The target is a SnoaL-like domain-containing protein from the fungus Rachicladosporium, and the sequence used may be one domain of it. SnoaL-like domains share a compact, cone-shaped fold that mixes helices and sheet.

Target: MAAQDALYDTLRSTAERWVLATLPKTPGTNEVDYDRILSLLTPDAEISWGHSLFVSQTPPLRGTKTPDGFLEHMRSMAPRLGTWQIAIADICVDTTKRSAVVRADFDMQAEVDGEVLRNEILFWVKLDESGTKVKASTEFVDPIASGKLRELMMAKAAKAGGGAGKVG

The working design at the outset is an 85-residue helical minibinder.

Starting design: YNKKLFKKHMEKIMDAPNEAEKEMLMKMMQRAIDLMREANATGSEDVKQRAKNMAEGVKFVLRQFMGFSLKQAEQMIQILREMAQ

Computed backbone of the complex, before any changes:
């Protein structure tokens, strides 16, 4: 009972911190804390996206990324976004499997003063034996919201070689 | 320029599923080449900066729409630069 309560709290906290780790360092900006992201991952962490049909049609999201591969993805994406906010709506934790499902709302803008597009995302997270690090994370995004943001990002990039939005 | 590498990278682009995205990338790549040629011909710092900005846009689209690694995207930019000489 007490050991399971402590494990539950640890798993919940780690899953929450993982989902929030991609927030900008300062609200309203696009500067990401990459050390924070990396600190929450095991060295062999496996990061991927679902839904399989959407992913098959979205080349940069195909396959499984290492921690360094995930950071590379973020480094190319984040500077091209205006800003974003993340709100955790709910969490389901399985202490036996050391896993969590996090439901989160990502409110994203390709431009700082532009249209806010909500992407309702599910994270399926597996945690290590300590419960303090992520071993695996699959991010299931809304393909329609992602598609709309990608259209804005392409248009922005083509106009001046400038900014882009998050798609995954 | 490295024609074999260019062909390989172009095949990856053409295999991508979104036709509108491929068309826009092709336009952006041609625009980058045109700006690079103008910069080479005139020596204009303004045109050189516009070429650099377009090249950064091309790299972004290659990485975030076509699935290129940073290295592959940089290889493509260098090919475009050589084509512009």
């Amino acid at each position: 009972m007490a050991a399971q309560d402590a494990l539950y709290d640890t798993l919940r906290s780690t899953a929450e911190r993982w989902v929030l780790a991609t927030l900008p360092k300062t609200p309203g900006t696009n500067e990401v804390d990459y050390d924070r992201i990396l600190s929450l991952l095991t060295p062999d962490a496996e990061i991927s996206w679902g839904h399989s049909l959407f992913v098959s049609q979205t080349p940069p999201l195909r396959g499984t990324k290492t921690p360094d591969g995930f950071l590379e993805h973020m480094r190319s994406m984040a500077p091209r976004l205006g800003t974003w906010q993340i709100a955790i709506a709910d969490i389901c934790v399985d202490t036996t499997k050391r896993s969590a499902v996090v439901r989160a709302d990502f409110d994203m803008q390709a431009e700082v003063d532009g249209e806010v597009l909500r992407n309702e995302i599910l994270f399926w997270v597996k945690l290590d034996e300590s419960g303090t690090k992520v071993k695996a994370s699959t991010e299931f995004v809304d393909p329609i919201a992602s598609g709309k943001l990608r259209e804005l990002m392409m248009a922005k990039a083509a106009k001046a070689g400038g900014g882009a939005g998050k798609v995954g | 320029y490295n024609k074999k590498l260019f062909k390989k990278h172009m095949e990856k682009i053409m295999d991508a599923p979104n036709e509108a995205e491929k068309e826009m990338l092709m336009k952006m790549m041609q625009r980058a080449i045109d700006l690079m040629r103008e910069a080479n011909a005139t020596g204009s710092e303004d045109v050189k900066q516009r070429a650099k900005n377009m090249a950064e846009g091309v790299k972004f689209v290659l990485r975030q729409f076509m699935g290129f690694s940073l290295k592959q995207a940089e290889q493509m930019i260098q090919i475009l630069r050589e084509m512009a000489q």

All structures and effects on binding given here are computed by a structure prediction model, not measured in a laboratory, so whether any of these designs really binds is unknown.

In the modelled complex, the binder lies against target helix residues around Q57 to P60, E72 to R80 and R150 to A158, and near the loop that follows A158. Binder helix 2 supplies E21, which forms a salt bridge with target R150, and M24 and M28, which cover M154, A157 and A158. Helix 3 supplies most of the rest. F60 sits among S76, M77, R80, M153 and A157, F65 lies on R150 and M154, Q64 hydrogen-bonds to H73 and S76, and R63 pairs with E72. P17, in a loop, rests on Q57 and P59.

The first mutant carries N53K, on helix 3. The substitution is predicted to be beneficial, and K53 joins the working design. N53 only grazes target A160 and G161, whereas K53 makes a fuller contact with A160. The longer side chain probably accounts for that reach. F60 gives up its contact with S76 in the same model.

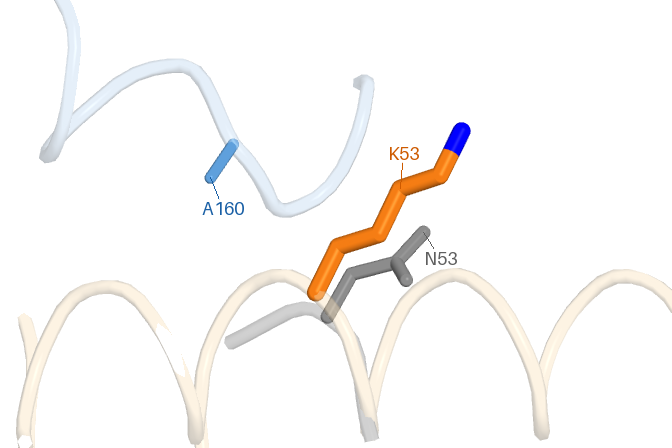
Close-up of N53K, with the old side chain in gray, the new one in orange and target residue A160 in blue. Only one of the repeated predictions is pictured each time, with dashes for its possible hydrogen bonds; the text counts only contacts that most of the models share.

Next comes G67L, in the loop between helices 3 and 4. It is predicted to be strongly deleterious, so G67 stays. Glycine sits lightly against target P59 and P60, and with leucine the model no longer settles on a binding pose. A likely reason is size: leucine brings a bulky side chain to a spot where glycine has none.

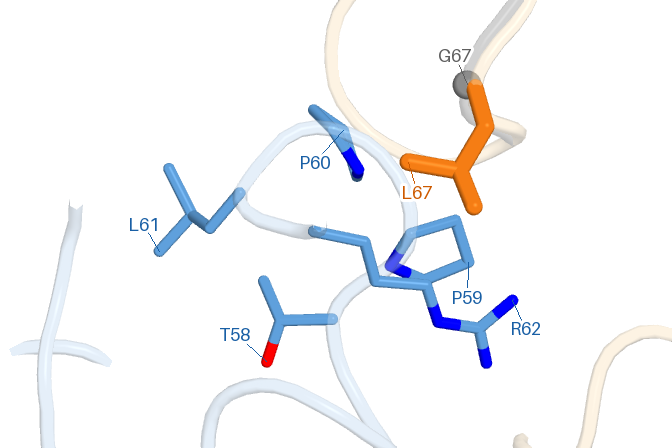
Close-up of G67L, with the mutant laid onto the earlier design's pose and target residues T58, P59, P60, L61 and R62 shown.

L70N swaps a nonpolar side chain for a polar one on helix 4. The calculation calls it neutral, and the working design keeps L70. Leucine and asparagine each make only slight contact with target E72, so the side chain at this position seems to carry little weight here.

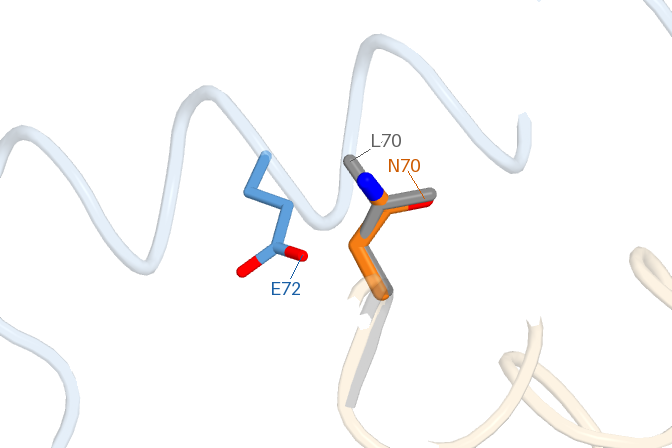
Close-up of L70N beside target residue E72.

In the F65L mutant, an aromatic side chain on helix 3 becomes a smaller aliphatic one. Predicted affinity falls sharply, and F65 is retained. F65 covers both R150 and M154 of the target, while L65 keeps only M154. The changes spread: P17 loses Q57 and P59, and Q64 loses its hydrogen bond to the backbone of H73. New contacts from F60 to S76 and from R63 to E72 do not make up for this in the prediction. Leucine is probably too small to span both target residues.

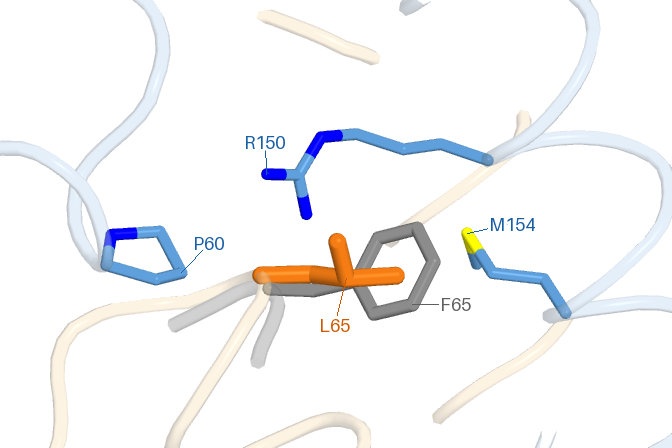
Close-up of F65L with target residues P60, R150 and M154.

R50Y replaces a positive charge near the start of helix 3 with an aromatic ring. It is predicted to be neutral and is not carried forward. R50 lies against target G161, and Y50 touches it only lightly. Little seems to depend on that contact.

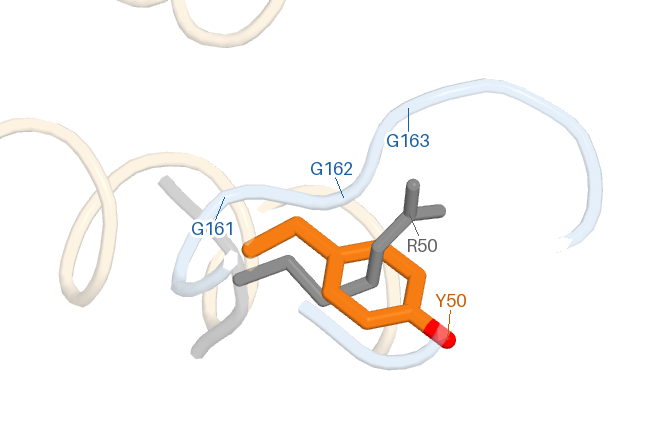
Close-up of R50Y near target residues G161, G162 and G163.

R63Y also trades arginine for tyrosine, this time facing target E72. The calculation neither favors nor disfavors it, and R63 remains. R63 has a salt bridge and a hydrogen bond to E72 and touches S76. Y63 loses the charge pairing but still hydrogen-bonds to E72 and lies on both residues, while L70 gains a contact with E72. The retained hydrogen bond may help offset the lost salt bridge.

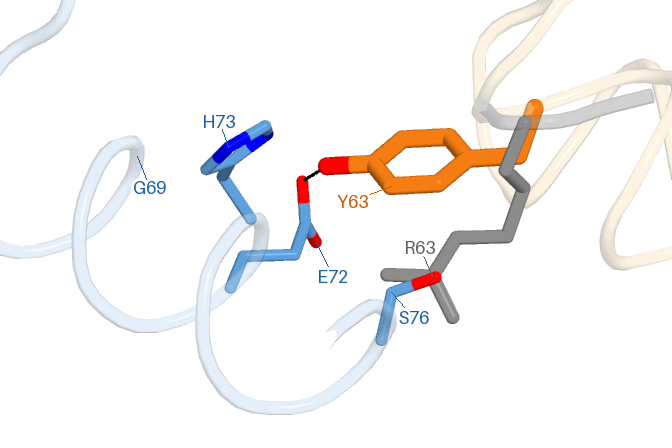
Close-up of R63Y with target residues G69, E72, H73 and S76.

F65M returns to the aromatic position on helix 3 with a long, flexible side chain. It underperforms the working design in silico by a wide margin, so F65 stays again. M65 keeps the contact with target R150 but loses M154, the reverse of what leucine does. Neither aliphatic side chain covers both residues as the phenylalanine ring does, which may be why both are disfavored.

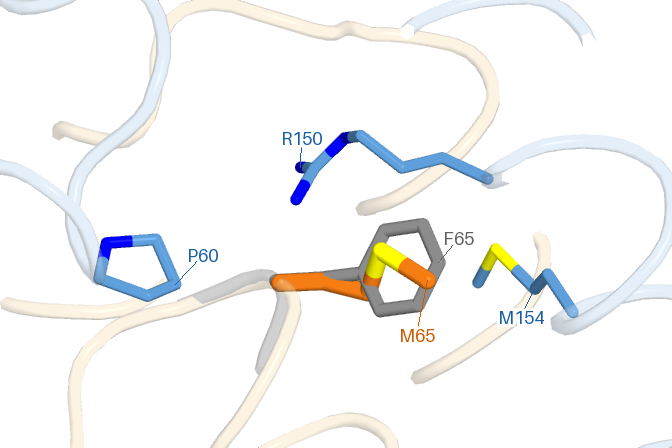
Close-up of F65M with target residues P60, R150 and M154.

F60D puts a negative charge in the middle of helix 3. Perhaps surprisingly, it is predicted to be neutral, and F60 stays in the working design. The ring's contacts with target M77, M153 and A157 disappear, as do the backbone hydrogen bond from E56 to R80 and the side-chain hydrogen bonds from Q64 to H73. In return, D60 forms a salt bridge with R80, Q64 reaches R80 and the backbone of S76, and F65 touches M153. The new charge pairing plausibly compensates for much of the lost nonpolar contact.

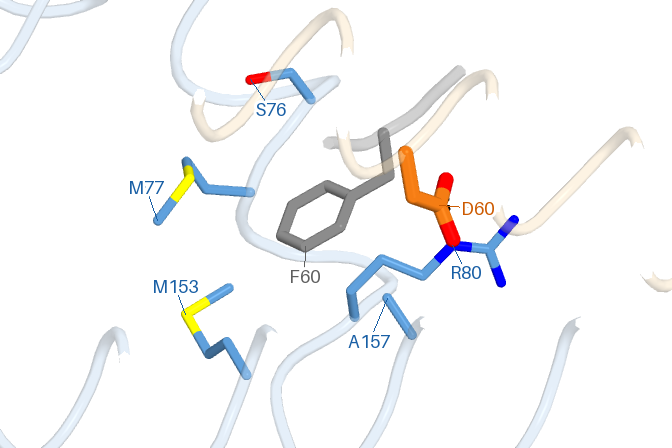
Close-up of F60D with target residues S76, M77, R80, M153 and A157.

With P17I, the loop proline gives way to a branched aliphatic residue. The mutant is strongly disfavored by the calculation, and P17 is kept. P17 rests on target Q57 and P59, but I17 holds only Q57, and F60 loses M77. Proline's rigid ring may suit this loop better than a more flexible side chain.

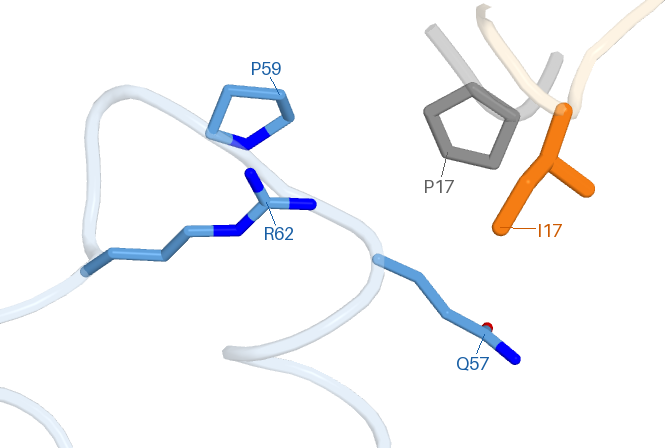
Close-up of P17I with target residues Q57, P59 and R62.

M54R places a long, charged side chain near the target's glycine-rich loop. It is predicted to be harmless but no better, so M54 stays. M54 lies on target G161, whereas R54 instead hydrogen-bonds to the backbone of A158 and A160, and F60 regains S76. Polar contacts appear able to stand in for nonpolar ones here.

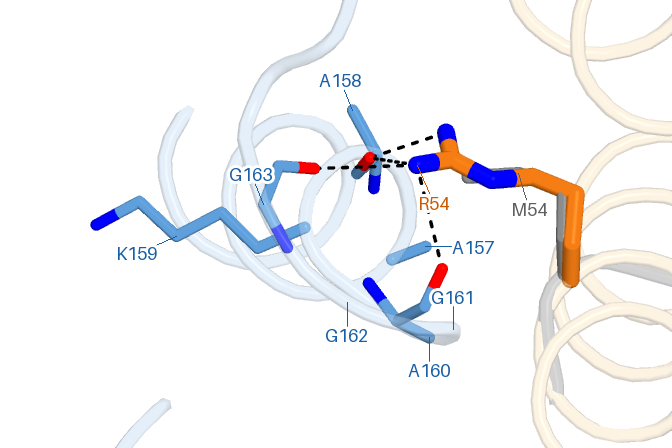
Close-up of M54R with target residues A157, A158, K159, A160, G161, G162 and G163.

E21M removes a negative charge from helix 2. It is predicted to be severely harmful, and the working design keeps E21. E21 forms a salt bridge with target R150 and also touches M154. Methionine could still offer nonpolar contact, but it cannot pair with the arginine's charge, and the model finds no reliable pose for this mutant.

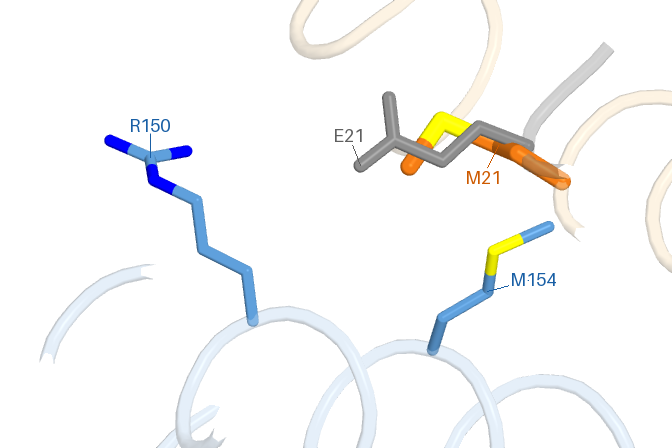
Close-up of E21M with target residues R150 and M154.

Q64R turns a neutral polar side chain on helix 3 into a positive one. Predicted affinity drops steeply, and Q64 stays. The glutamine side chain hydrogen-bonds to target H73 and S76, and all of those bonds vanish in the mutant. R64 still touches M77, and the backbone hydrogen bond to R150 survives, but F60 loses M77. The new charge also lies close to R150, where repulsion between like charges probably hurts.

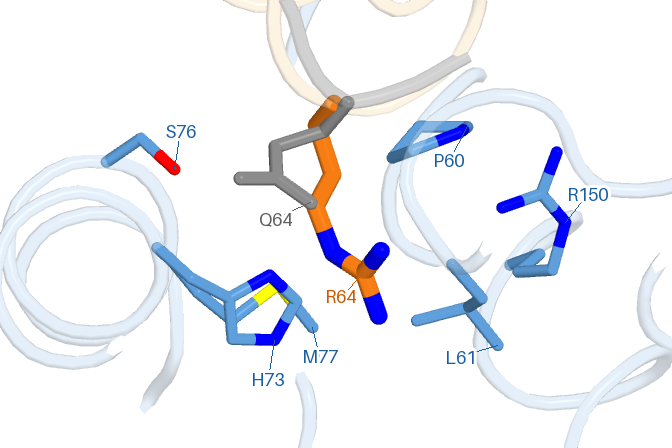
Close-up of Q64R with target residues P60, L61, H73, S76, M77 and R150.

R63Q neutralizes the arginine that faces target E72. This mutant outperforms the working design in silico, and Q63 is carried forward. The salt bridge and hydrogen bond to E72 are gone, leaving Q63 in contact with S76, while L70 now lies against E72. Losing a salt bridge would not usually be expected to help, and the contacts do not fully explain the gain. They suggest only that the charge pairing at this position is dispensable.

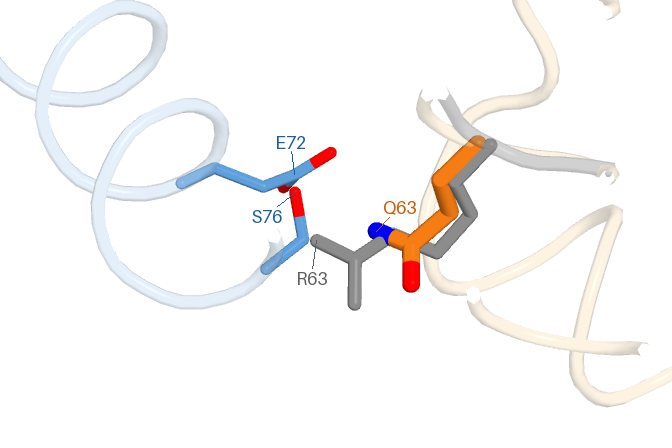
Close-up of R63Q with target residues E72 and S76.

N40Q lengthens a polar side chain at the end of helix 2. It is predicted to be neutral, and N40 remains. Neither residue has a steady contact with the target, which fits the lack of effect.

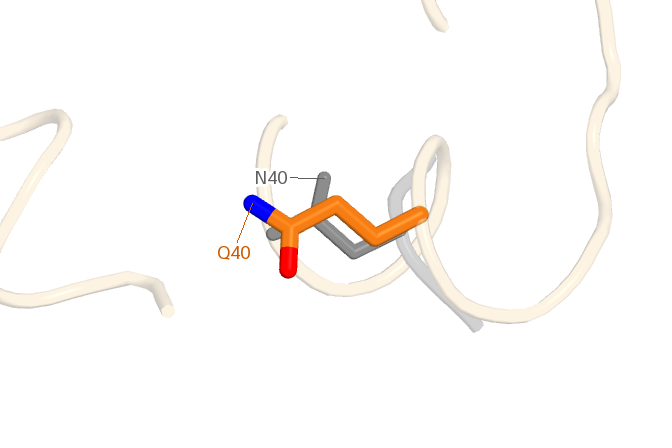
Close-up of N40Q, where no target residue is close enough to be drawn.

V47I adds a little nonpolar bulk near the start of helix 3. The calculation again sees no real difference, so V47 remains. This position is also away from the target, and the two side chains are chemically similar.

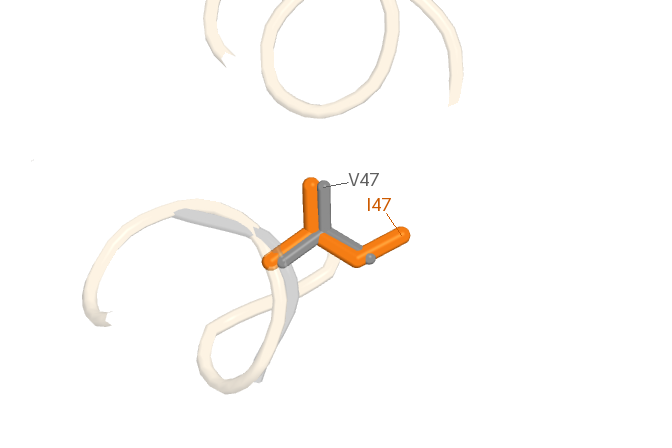
Close-up of V47I, where no target residue is close enough to be drawn.

G57A adds a single methyl group on the face of helix 3 near the target. It is predicted to be helpful, and A57 enters the working design. G57 only brushes target R80 and A157, while A57 makes a proper contact with A157. Nearby, K53 gains G161 and M54 gains A160, although Q63 loses S76. The methyl group probably fills a small gap beside A157.

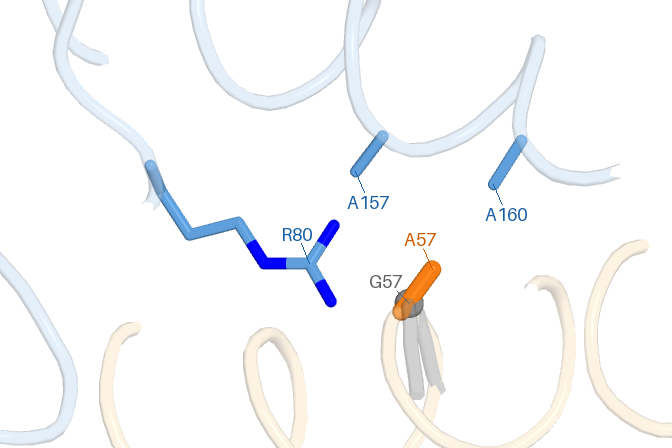
Close-up of G57A with target residues R80, A157 and A160.

Q63K brings a positive charge back to the position facing target E72. It is predicted to be deleterious, and Q63 stays. K63 forms a salt bridge with E72, and F60 picks up S76, but L70 loses its backbone hydrogen bond to E72. As with R63, a charge pair with E72 does not bring an advantage over glutamine.

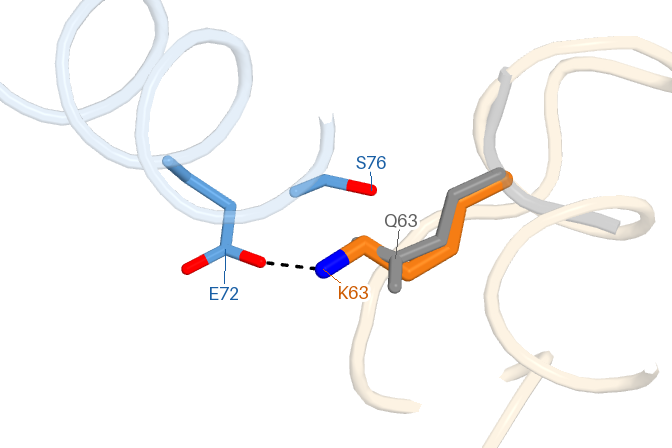
Close-up of Q63K with target residues E72 and S76.

P17M tries another flexible nonpolar side chain in the loop. The mutant underperforms in silico, though by less than P17I does, and P17 is kept. M17, like I17, holds target Q57 but loses P59, and K53 loses G161. The shared loss of P59 again points to proline as the better fit.

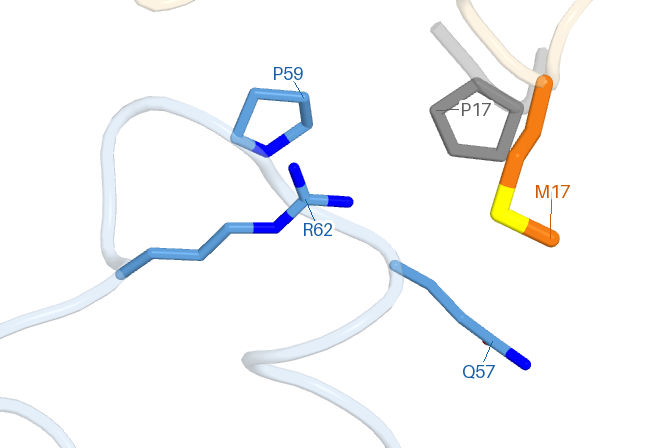
Close-up of P17M with target residues Q57, P59 and R62.

The overall best is therefore the starting design with N53K, R63Q and G57A, and its predicted affinity is far above that of the start.

Final design: YNKKLFKKHMEKIMDAPNEAEKEMLMKMMQRAIDLMREANATGSEDVKQRAKKMAEAVKFVLQQFMGFSLKQAEQMIQILREMAQ

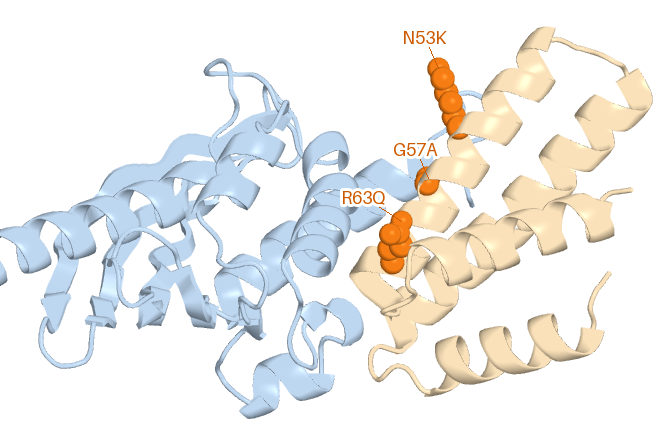
The whole final complex, with the target in pale blue, the binder in pale orange and the side chains that differ from the start as orange spheres.

Taken together, the predictions favor a binder that lays helices 2 and 3 over the target's helical surface and matches a few positions closely. Position 65 wants an aromatic side chain that covers both R150 and M154, since leucine and methionine each lose one of them. Position 21 wants a negative charge to pair with R150. Position 64 wants a neutral side chain that can hydrogen-bond to H73 and S76, and a positive charge there is best avoided. Proline is favored at position 17, against Q57 and P59, over isoleucine and methionine.

Small adjustments matter too. Alanine is favored over glycine at position 57, beside A157, and lysine over asparagine at position 53, near A160 and G161. Glycine should stay at position 67, where leucine costs the model its pose. At position 63, glutamine is favored over both arginine and lysine, so a salt bridge with E72 is not worth seeking for its own sake.

Other positions are more forgiving. Position 60 accepts either a phenylalanine among nonpolar neighbors or an aspartate paired with R80, and the single changes tried at 50, 54 and 70 make little predicted difference. Positions 40 and 47 lie away from the target and offer little leverage. M24, M28 and V61 supply nonpolar contact with M154, A157 and A158, but no substitution tests them, so their importance is inferred from the modelled contacts alone.